The target is a HigA family addiction module antidote protein from Acidobacteriota, or possibly one domain of it: MSINRRGTPNWRVHPGEILREEFLKPMKMSAYALAKRIHVPVPRVNDIVLERRGISADTALRLARFFKTTEMFWLNLQDAYDVSRVKAECGAELERIEPLSGSSVRP

The starting design is a 69-residue minibinder: SETTAEIYEKLEKELEENIPIDLKKFRKKGGSGPAVDAELKIIERALKRDRQRQLEEAAKELEEMEKQQ

Computed backbone of the complex, before any changes:
């Protein structure tokens, strides 16, 4: 559920959509078959494809190896989705946090 | 009043200005290659699907508003 207003970035793409639309569907591979190939429980892959579950680091590395993506690809997609969702849901609350004064931690 | 086509074009422009993913995270210095190029194309297609979906939702809301008369 997205309640983001215009003028605020909103990345509504769950990583499960990308797995489903860009990998499984074009290859005609079922969630069941993928789960067997990457050695995880079938419900985990099903829930990701249905966008009910995020991609953990464990799953991300298995997907990266199987599909030959970079290791961070799936985690970067998960981060983008999570950050966008939190900003849409809690943006005003986040803006009440006062940044630490002065310079950032030494680079 | 605005035509449907004009409203649709305005919505497309607003969505283009709000690109919500940091493409720099998918480009690593000294590590670029075929996998990275394919990943960027995947992201581009996903953005287009999401943009189209948002435009369709907005168009549906405008149709609902027009029916109020």

The site combines a hydrophobic patch (target Trp11, Val13, Ile18, Phe23, Phe73, Leu77 and Ala80) with polar neighbours such as target Arg12, Glu17, Glu22, Thr70 and Asn76. Both binder helices touch it. Each variant is made from the template, the best design so far, and compared with it. All structures and binding verdicts are computed, and no experiment supports them.

## Variant 1: Ala46 to Ile

Q: Can Ala46 to Ile be regarded as beneficial for engaging the target?

A: No, it is predicted to be detrimental. Binder Ala46, in helix 2, rests against target Val13 and Ile18. Ile also reaches target Trp11 and Glu22, but binder Asp50 loses its salt bridge to target Arg12. The larger side chain may crowd a spot that a methyl group already fills. Ala stays.

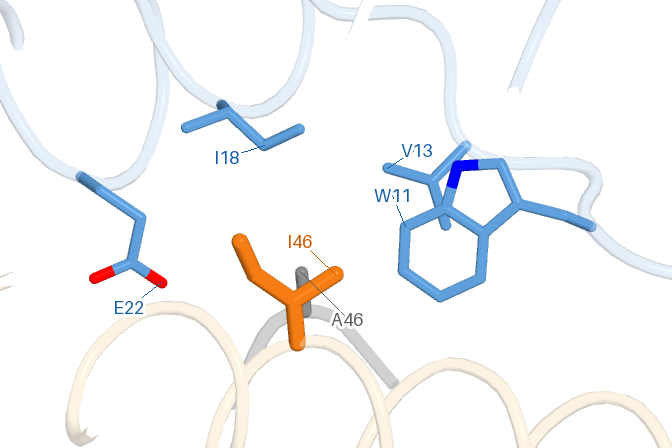
Ala46 to Ile, with the old side chain gray, the new one orange, and target Trp11, Val13, Ile18 and Glu22 blue. The close-ups each come from a single predicted structure, whose polar contacts are dashed; only those that persist from model to model count as bonds in the text.

## Variant 2: Met65 to Gln

Q: Would the Met65 to Gln variant bind more weakly than the template, or more strongly?

A: Probably neither; the predictions are roughly equal. Near the end of binder helix 2, neither Met nor Gln holds a lasting contact with the target. The template is unchanged.

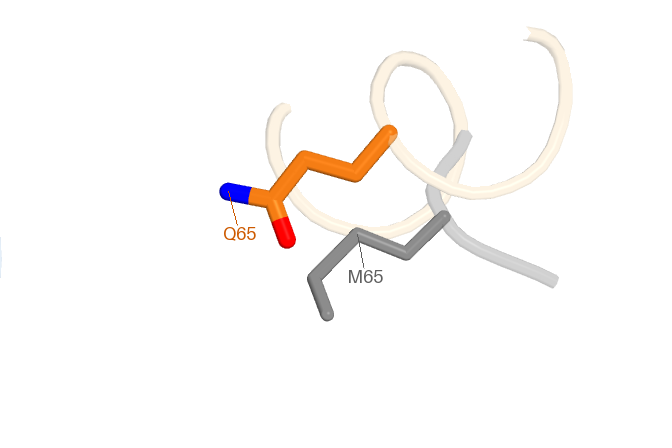
Met65 to Gln, with no target residue near enough to draw.

## Variant 3: Lys48 to Gln

Q: Should I worry that Lys48 to Gln might wreck binding?

A: No, it seems to leave predicted binding alone. The swap removes a positive charge from helix 2, but neither side chain engages the target steadily. It is not kept.

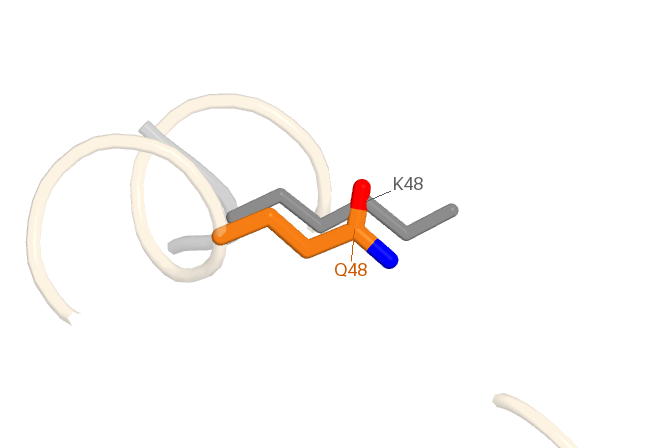
Lys48 to Gln, with no target residue within drawing range.

## Variant 4: Ile7 to Val, Phe26 to Met

Q: Verdict on Ile7 to Val with Phe26 to Met?

A: Neutral, by prediction. Both lie in helix 1, where position 7 has no stable target contact either way. Binder Phe26 lies against target Phe73, Asn76 and Leu77. Met gives these up, while binder Asn18 picks up target Asn10. The contacts do not clearly explain why losing the ring is tolerated. Neither swap is kept.

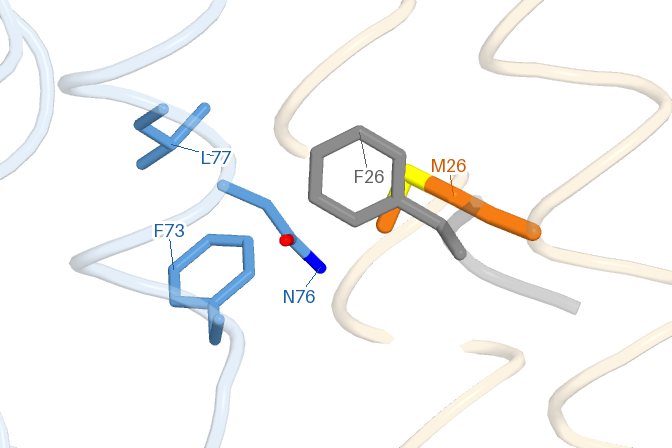
Phe26 to Met beside target Phe73, Asn76 and Leu77.

## Variant 5: Glu39 to Gln

Q: Can Glu39 to Gln be counted as a benefit?

A: No, it is modelled as detrimental. Binder Glu39, in helix 2, hydrogen-bonds to the backbone and side chain of target Thr70 and leans on target Phe73. Gln retains only the Phe73 contact. The two are similar in size, so the likely difference is that a charged carboxylate accepts these hydrogen bonds better than an amide. Glu stays.

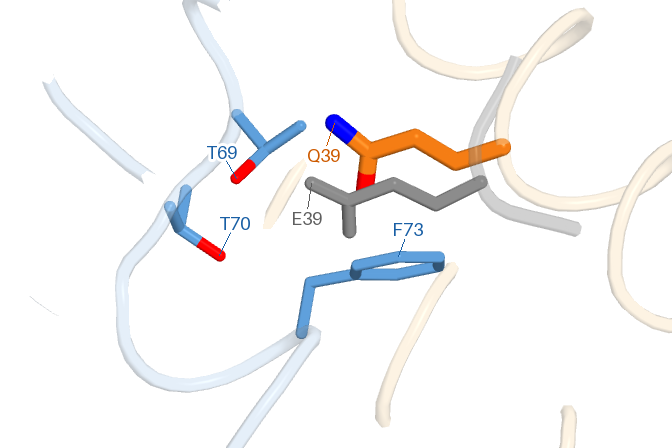
Glu39 to Gln beside target Thr69, Thr70 and Phe73.

## Variant 6: Glu14 to Lys, Ile42 to Thr

Q: Would Glu14 to Lys with Ile42 to Thr weaken binding or strengthen it?

A: Weaken it, the prediction says. In helix 2, Ile42 sits against target Glu22 and Phe23. The smaller, more polar Thr keeps Glu22 but trades Phe23 for target Ile18 and Phe73. Poorer hydrophobic packing is a plausible cause, although the charge reversal at binder position 14 in helix 1 could matter even without a steady contact. Both swaps are dropped.

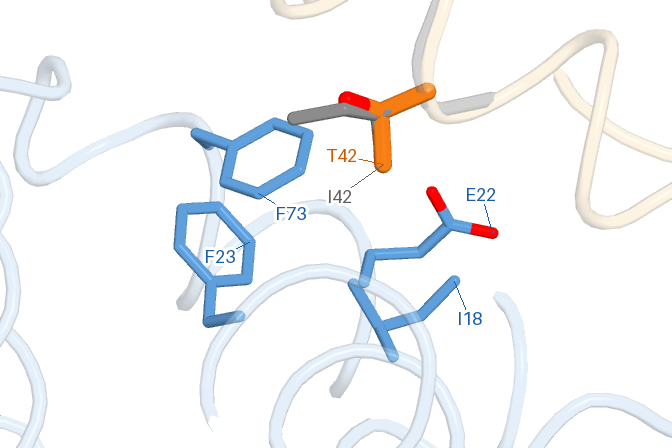
Ile42 to Thr among target Ile18, Glu22, Phe23 and Phe73.

## Variant 7: Ala46 to Leu

Q: I'm worried Ala46 to Leu might wreck binding. Should I be?

A: Yes, binding is predicted to worsen. Leu keeps alanine's contact with target Ile18 but loses Val13, and the bridge from binder Asp50 to target Arg12 disappears again. Ile and Leu differ in shape yet share this effect, which suggests that bulk is the problem. Ala stays.

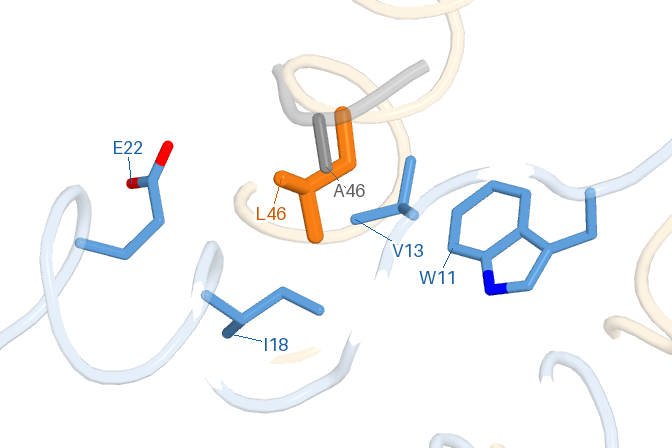
Ala46 to Leu among target Trp11, Val13, Ile18 and Glu22.

## Variant 8: Ile7 to Val

Q: Verdict on Ile7 to Val alone?

A: Computed to be neutral, and not kept. Neither residue makes a lasting target contact from this part of helix 1. This suggests that Val was not masking a cost of Phe26 to Met in variant 4.

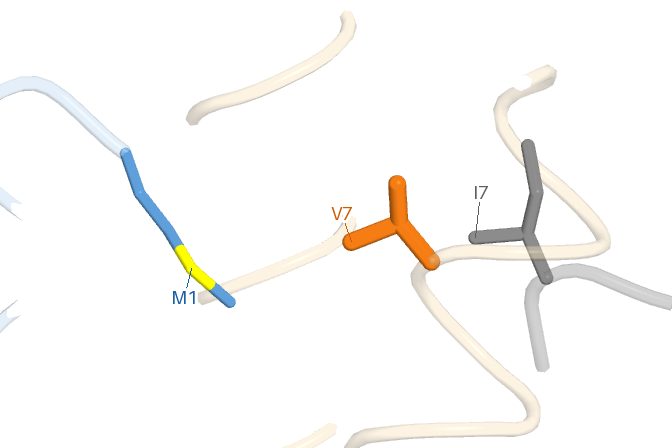
Ile7 to Val near target Met1.

## Variant 9: Glu39 to His, Arg53 to Asn

Q: Can Glu39 to His with Arg53 to Asn be regarded as beneficial?

A: No, the pair is predicted to be detrimental. His39 still touches target Phe73 but lacks glutamate's hydrogen bonds to target Thr70. Further along helix 2, Asn53 removes a positive charge near target Arg12 but also forfeits the salt bridge to target Glu17. The binder shifts position, and either loss could be responsible. The template stands.

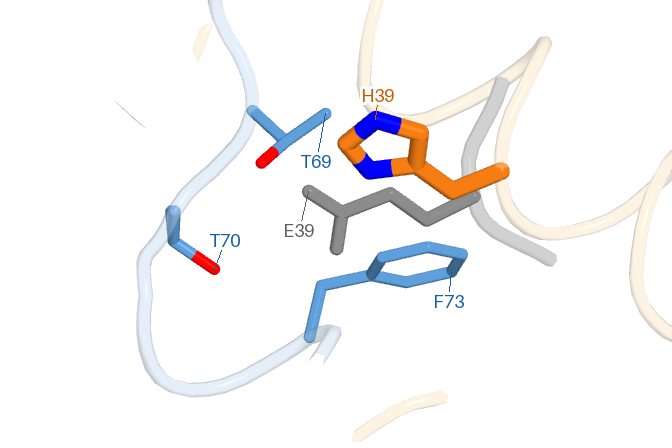
Glu39 to His beside target Thr69, Thr70 and Phe73.

## Variant 10: Ala58 to Leu

Q: Would the Ala58 to Leu variant bind more weakly or more strongly?

A: Probably neither; modelled binding is about equal. Ala58, in helix 2, has no consistent partner on the target, and the longer Leu finds none either. The swap is set aside.

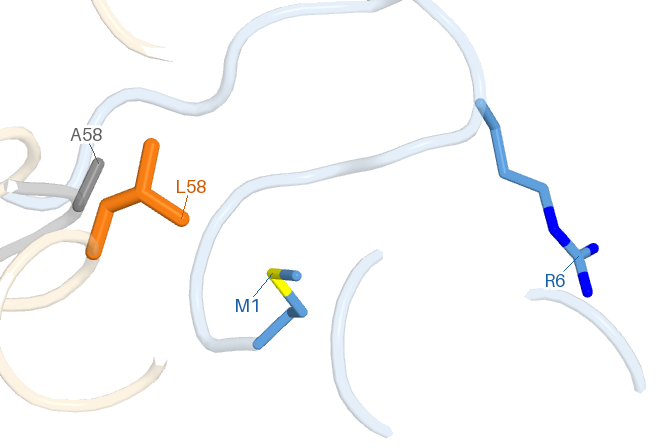
Ala58 to Leu near target Met1 and Arg6.

## Variant 11: Asp22 to Asn, Ala35 to Val

Q: Should I worry about Asp22 to Asn with Ala35 to Val?

A: No, binding is predicted to improve greatly. In helix 1, Asp22 has no steady partner, whereas the uncharged Asn settles against target Trp11. In helix 2, Ala35 only grazes target Lys68 and Thr70, while the branched Val fits against Thr69 and Thr70.

The binder also moves. Its Pro20 and Ile21 leave target Trp11, its Phe26 gains target Trp11 and Ala80, and its Lys29 reaches target Asn76. Shedding a charge beside an aromatic ring and filling space by the threonines may both help, but their effects cannot be separated. This variant becomes the template.

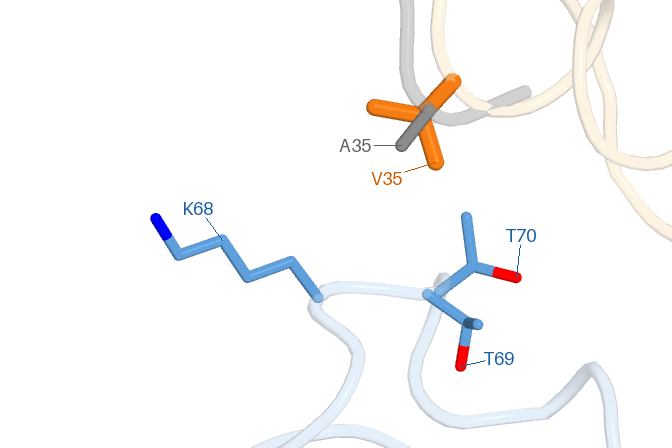
Ala35 to Val beside target Lys68, Thr69 and Thr70.

## Variant 12: Glu39 to Asp, Glu57 to Asp

Q: Verdict on Glu39 to Asp with Glu57 to Asp?

A: Strongly detrimental, by prediction. Both helix 2 swaps keep the charge and shorten the side chain. Asp39 still hydrogen-bonds to target Thr70, but Asp57 loses the salt bridge to target Arg12, and the binder is displaced. The lost bridge may matter, or the helix may have to move for Asp39 to reach. Neither swap is kept.

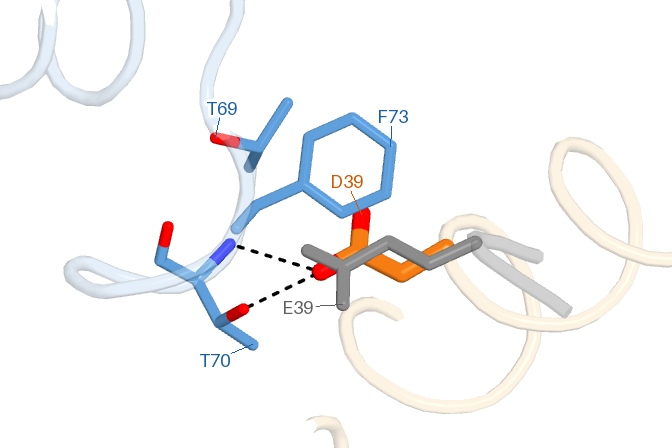
Glu39 to Asp beside target Thr69, Thr70 and Phe73.

## Variant 13: Ile21 to Glu, Phe26 to Met

Q: Can Ile21 to Glu with Phe26 to Met be considered beneficial?

A: No, predicted binding is far worse. Binder position 21 has no stable contact before or after. Phe26 now spans target Trp11, Asn76, Leu77 and Ala80, whereas Met merely brushes Phe73 and Asn76. The binder repositions, and its Asn22, Lys29 and Val35 lose contact with target Trp11, Asn76 and Thr70, respectively. Both swaps are dropped.

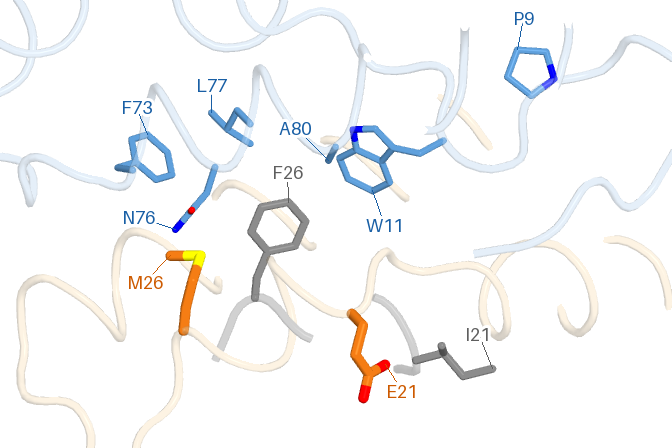
Phe26 to Met and Ile21 to Glu, with target Pro9, Trp11, Phe73, Asn76, Leu77 and Ala80.

## Variant 14: Phe26 to Met

Q: Would Phe26 to Met alone make binding weaker or stronger?

A: Much weaker, according to the prediction. Met touches only target Phe73, and the losses elsewhere in variant 13 recur, so this swap suffices to cause them. It was tolerated in variant 4, before the ring engaged target Trp11 and Ala80. The current arrangement apparently depends on a broad, rigid aromatic face that flexible Met cannot supply. Phe stays.

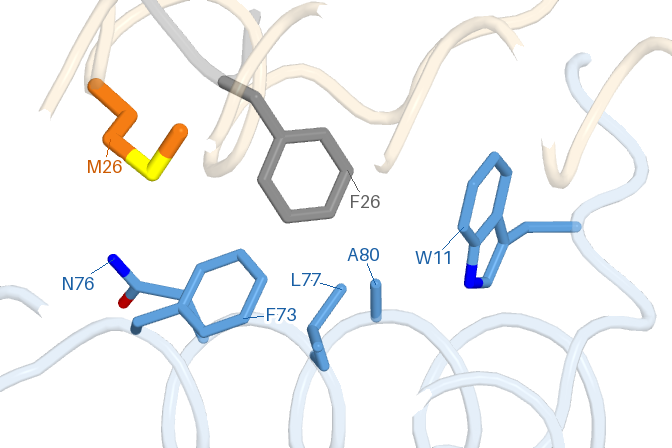
Phe26 to Met among target Trp11, Phe73, Asn76, Leu77 and Ala80.

## Variant 15: Asn18 to Glu

Q: I'm worried Asn18 to Glu might wreck binding. Should I be?

A: No, it is expected to enhance it. Binder Asn18, in helix 1, hydrogen-bonds to the backbone of target Asn10. Glu still touches Asn10 and forms salt bridges with target Arg5 and Arg12. A longer, negative side chain probably suits this positive loop well enough to outweigh losses elsewhere, such as the hydrogen bond from binder Gln54 to target Arg12. This variant becomes the template.

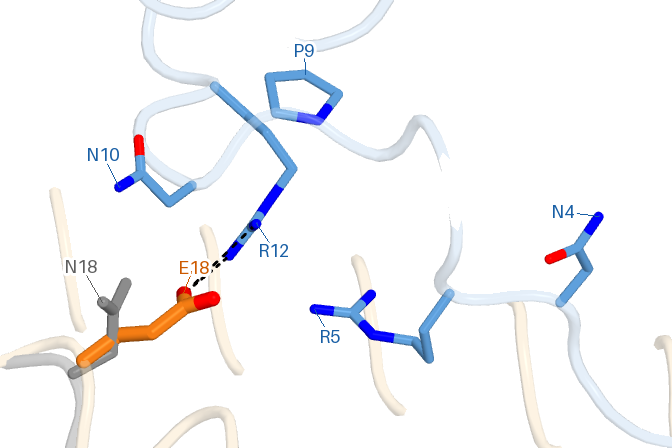
Asn18 to Glu among target Asn4, Arg5, Pro9, Asn10 and Arg12.

## Variant 16: Thr4 to Ala, Met65 to Gln

Q: Verdict on Thr4 to Ala with Met65 to Gln?

A: Neutral, as modelled. In helix 1, Thr4 has no steady contact and Ala just skims target Met1. Binder Met65 touches target Ser2, while Gln hydrogen-bonds to that backbone and meets target Met1, as do binder Ile7, Leu62 and Glu66. Chain ends are often mobile, which may be why these additions bring no clear gain. Neither swap is kept.

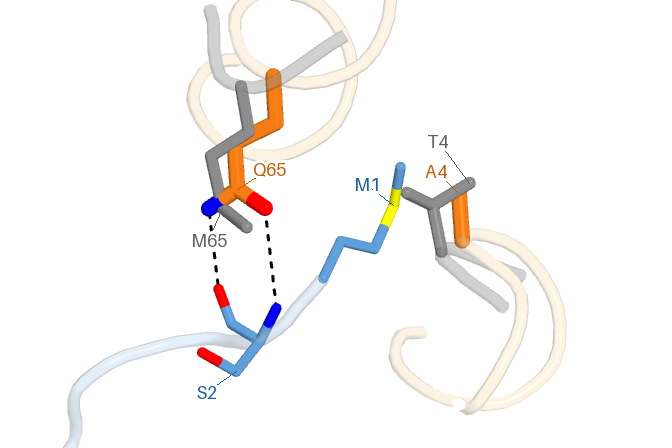
Met65 to Gln and Thr4 to Ala near target Met1 and Ser2.

## What the target wants

The best design is variant 15, which carries Asn18 to Glu, Asp22 to Asn and Ala35 to Val and is predicted to bind far better than the start: SETTAEIYEKLEKELEEEIPINLKKFRKKGGSGPVVDAELKIIERALKRDRQRQLEEAAKELEEMEKQQ

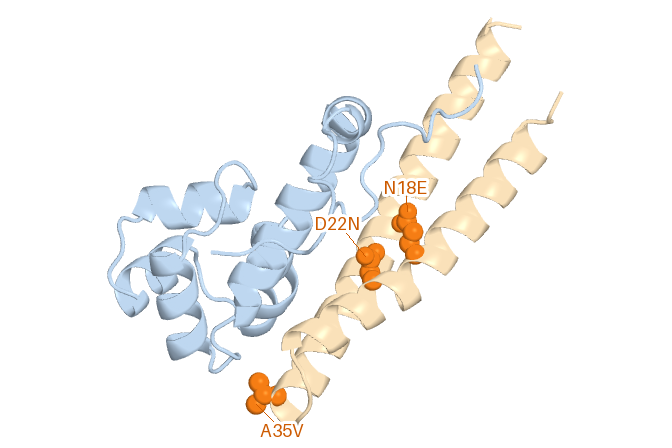
The whole final complex, with the target pale blue, the binder pale orange and side chains that differ from the start as orange spheres.

On binder helix 1, the predictions favor an acidic residue at 18 for target Arg5 and Arg12, and an aromatic ring at 26 against target Trp11, Leu77 and Ala80. They also favor neutral Asn22 beside target Trp11 together with branched Val35 against target Thr69 and Thr70, though these were tested only as a pair.

On helix 2, they favor Glu39 accepting hydrogen bonds from target Thr70, small Ala46 against target Ile18, and probably hydrophobic Ile42 by target Phe23. Complementary charges complete the interface, although none was tested alone: binder Arg45, Arg49 and Arg53 face target Glu17 and Glu22, and binder Asp50 pairs with target Arg12.

The predictions argue against bulk at binder position 46, removing the carboxylate at 39, shortening Glu39 and Glu57 together, and giving up the Phe26 ring once it rests on target Trp11. The swaps tried at binder positions 4, 7, 48, 58 and 65, away from the core of the site, make little predicted difference.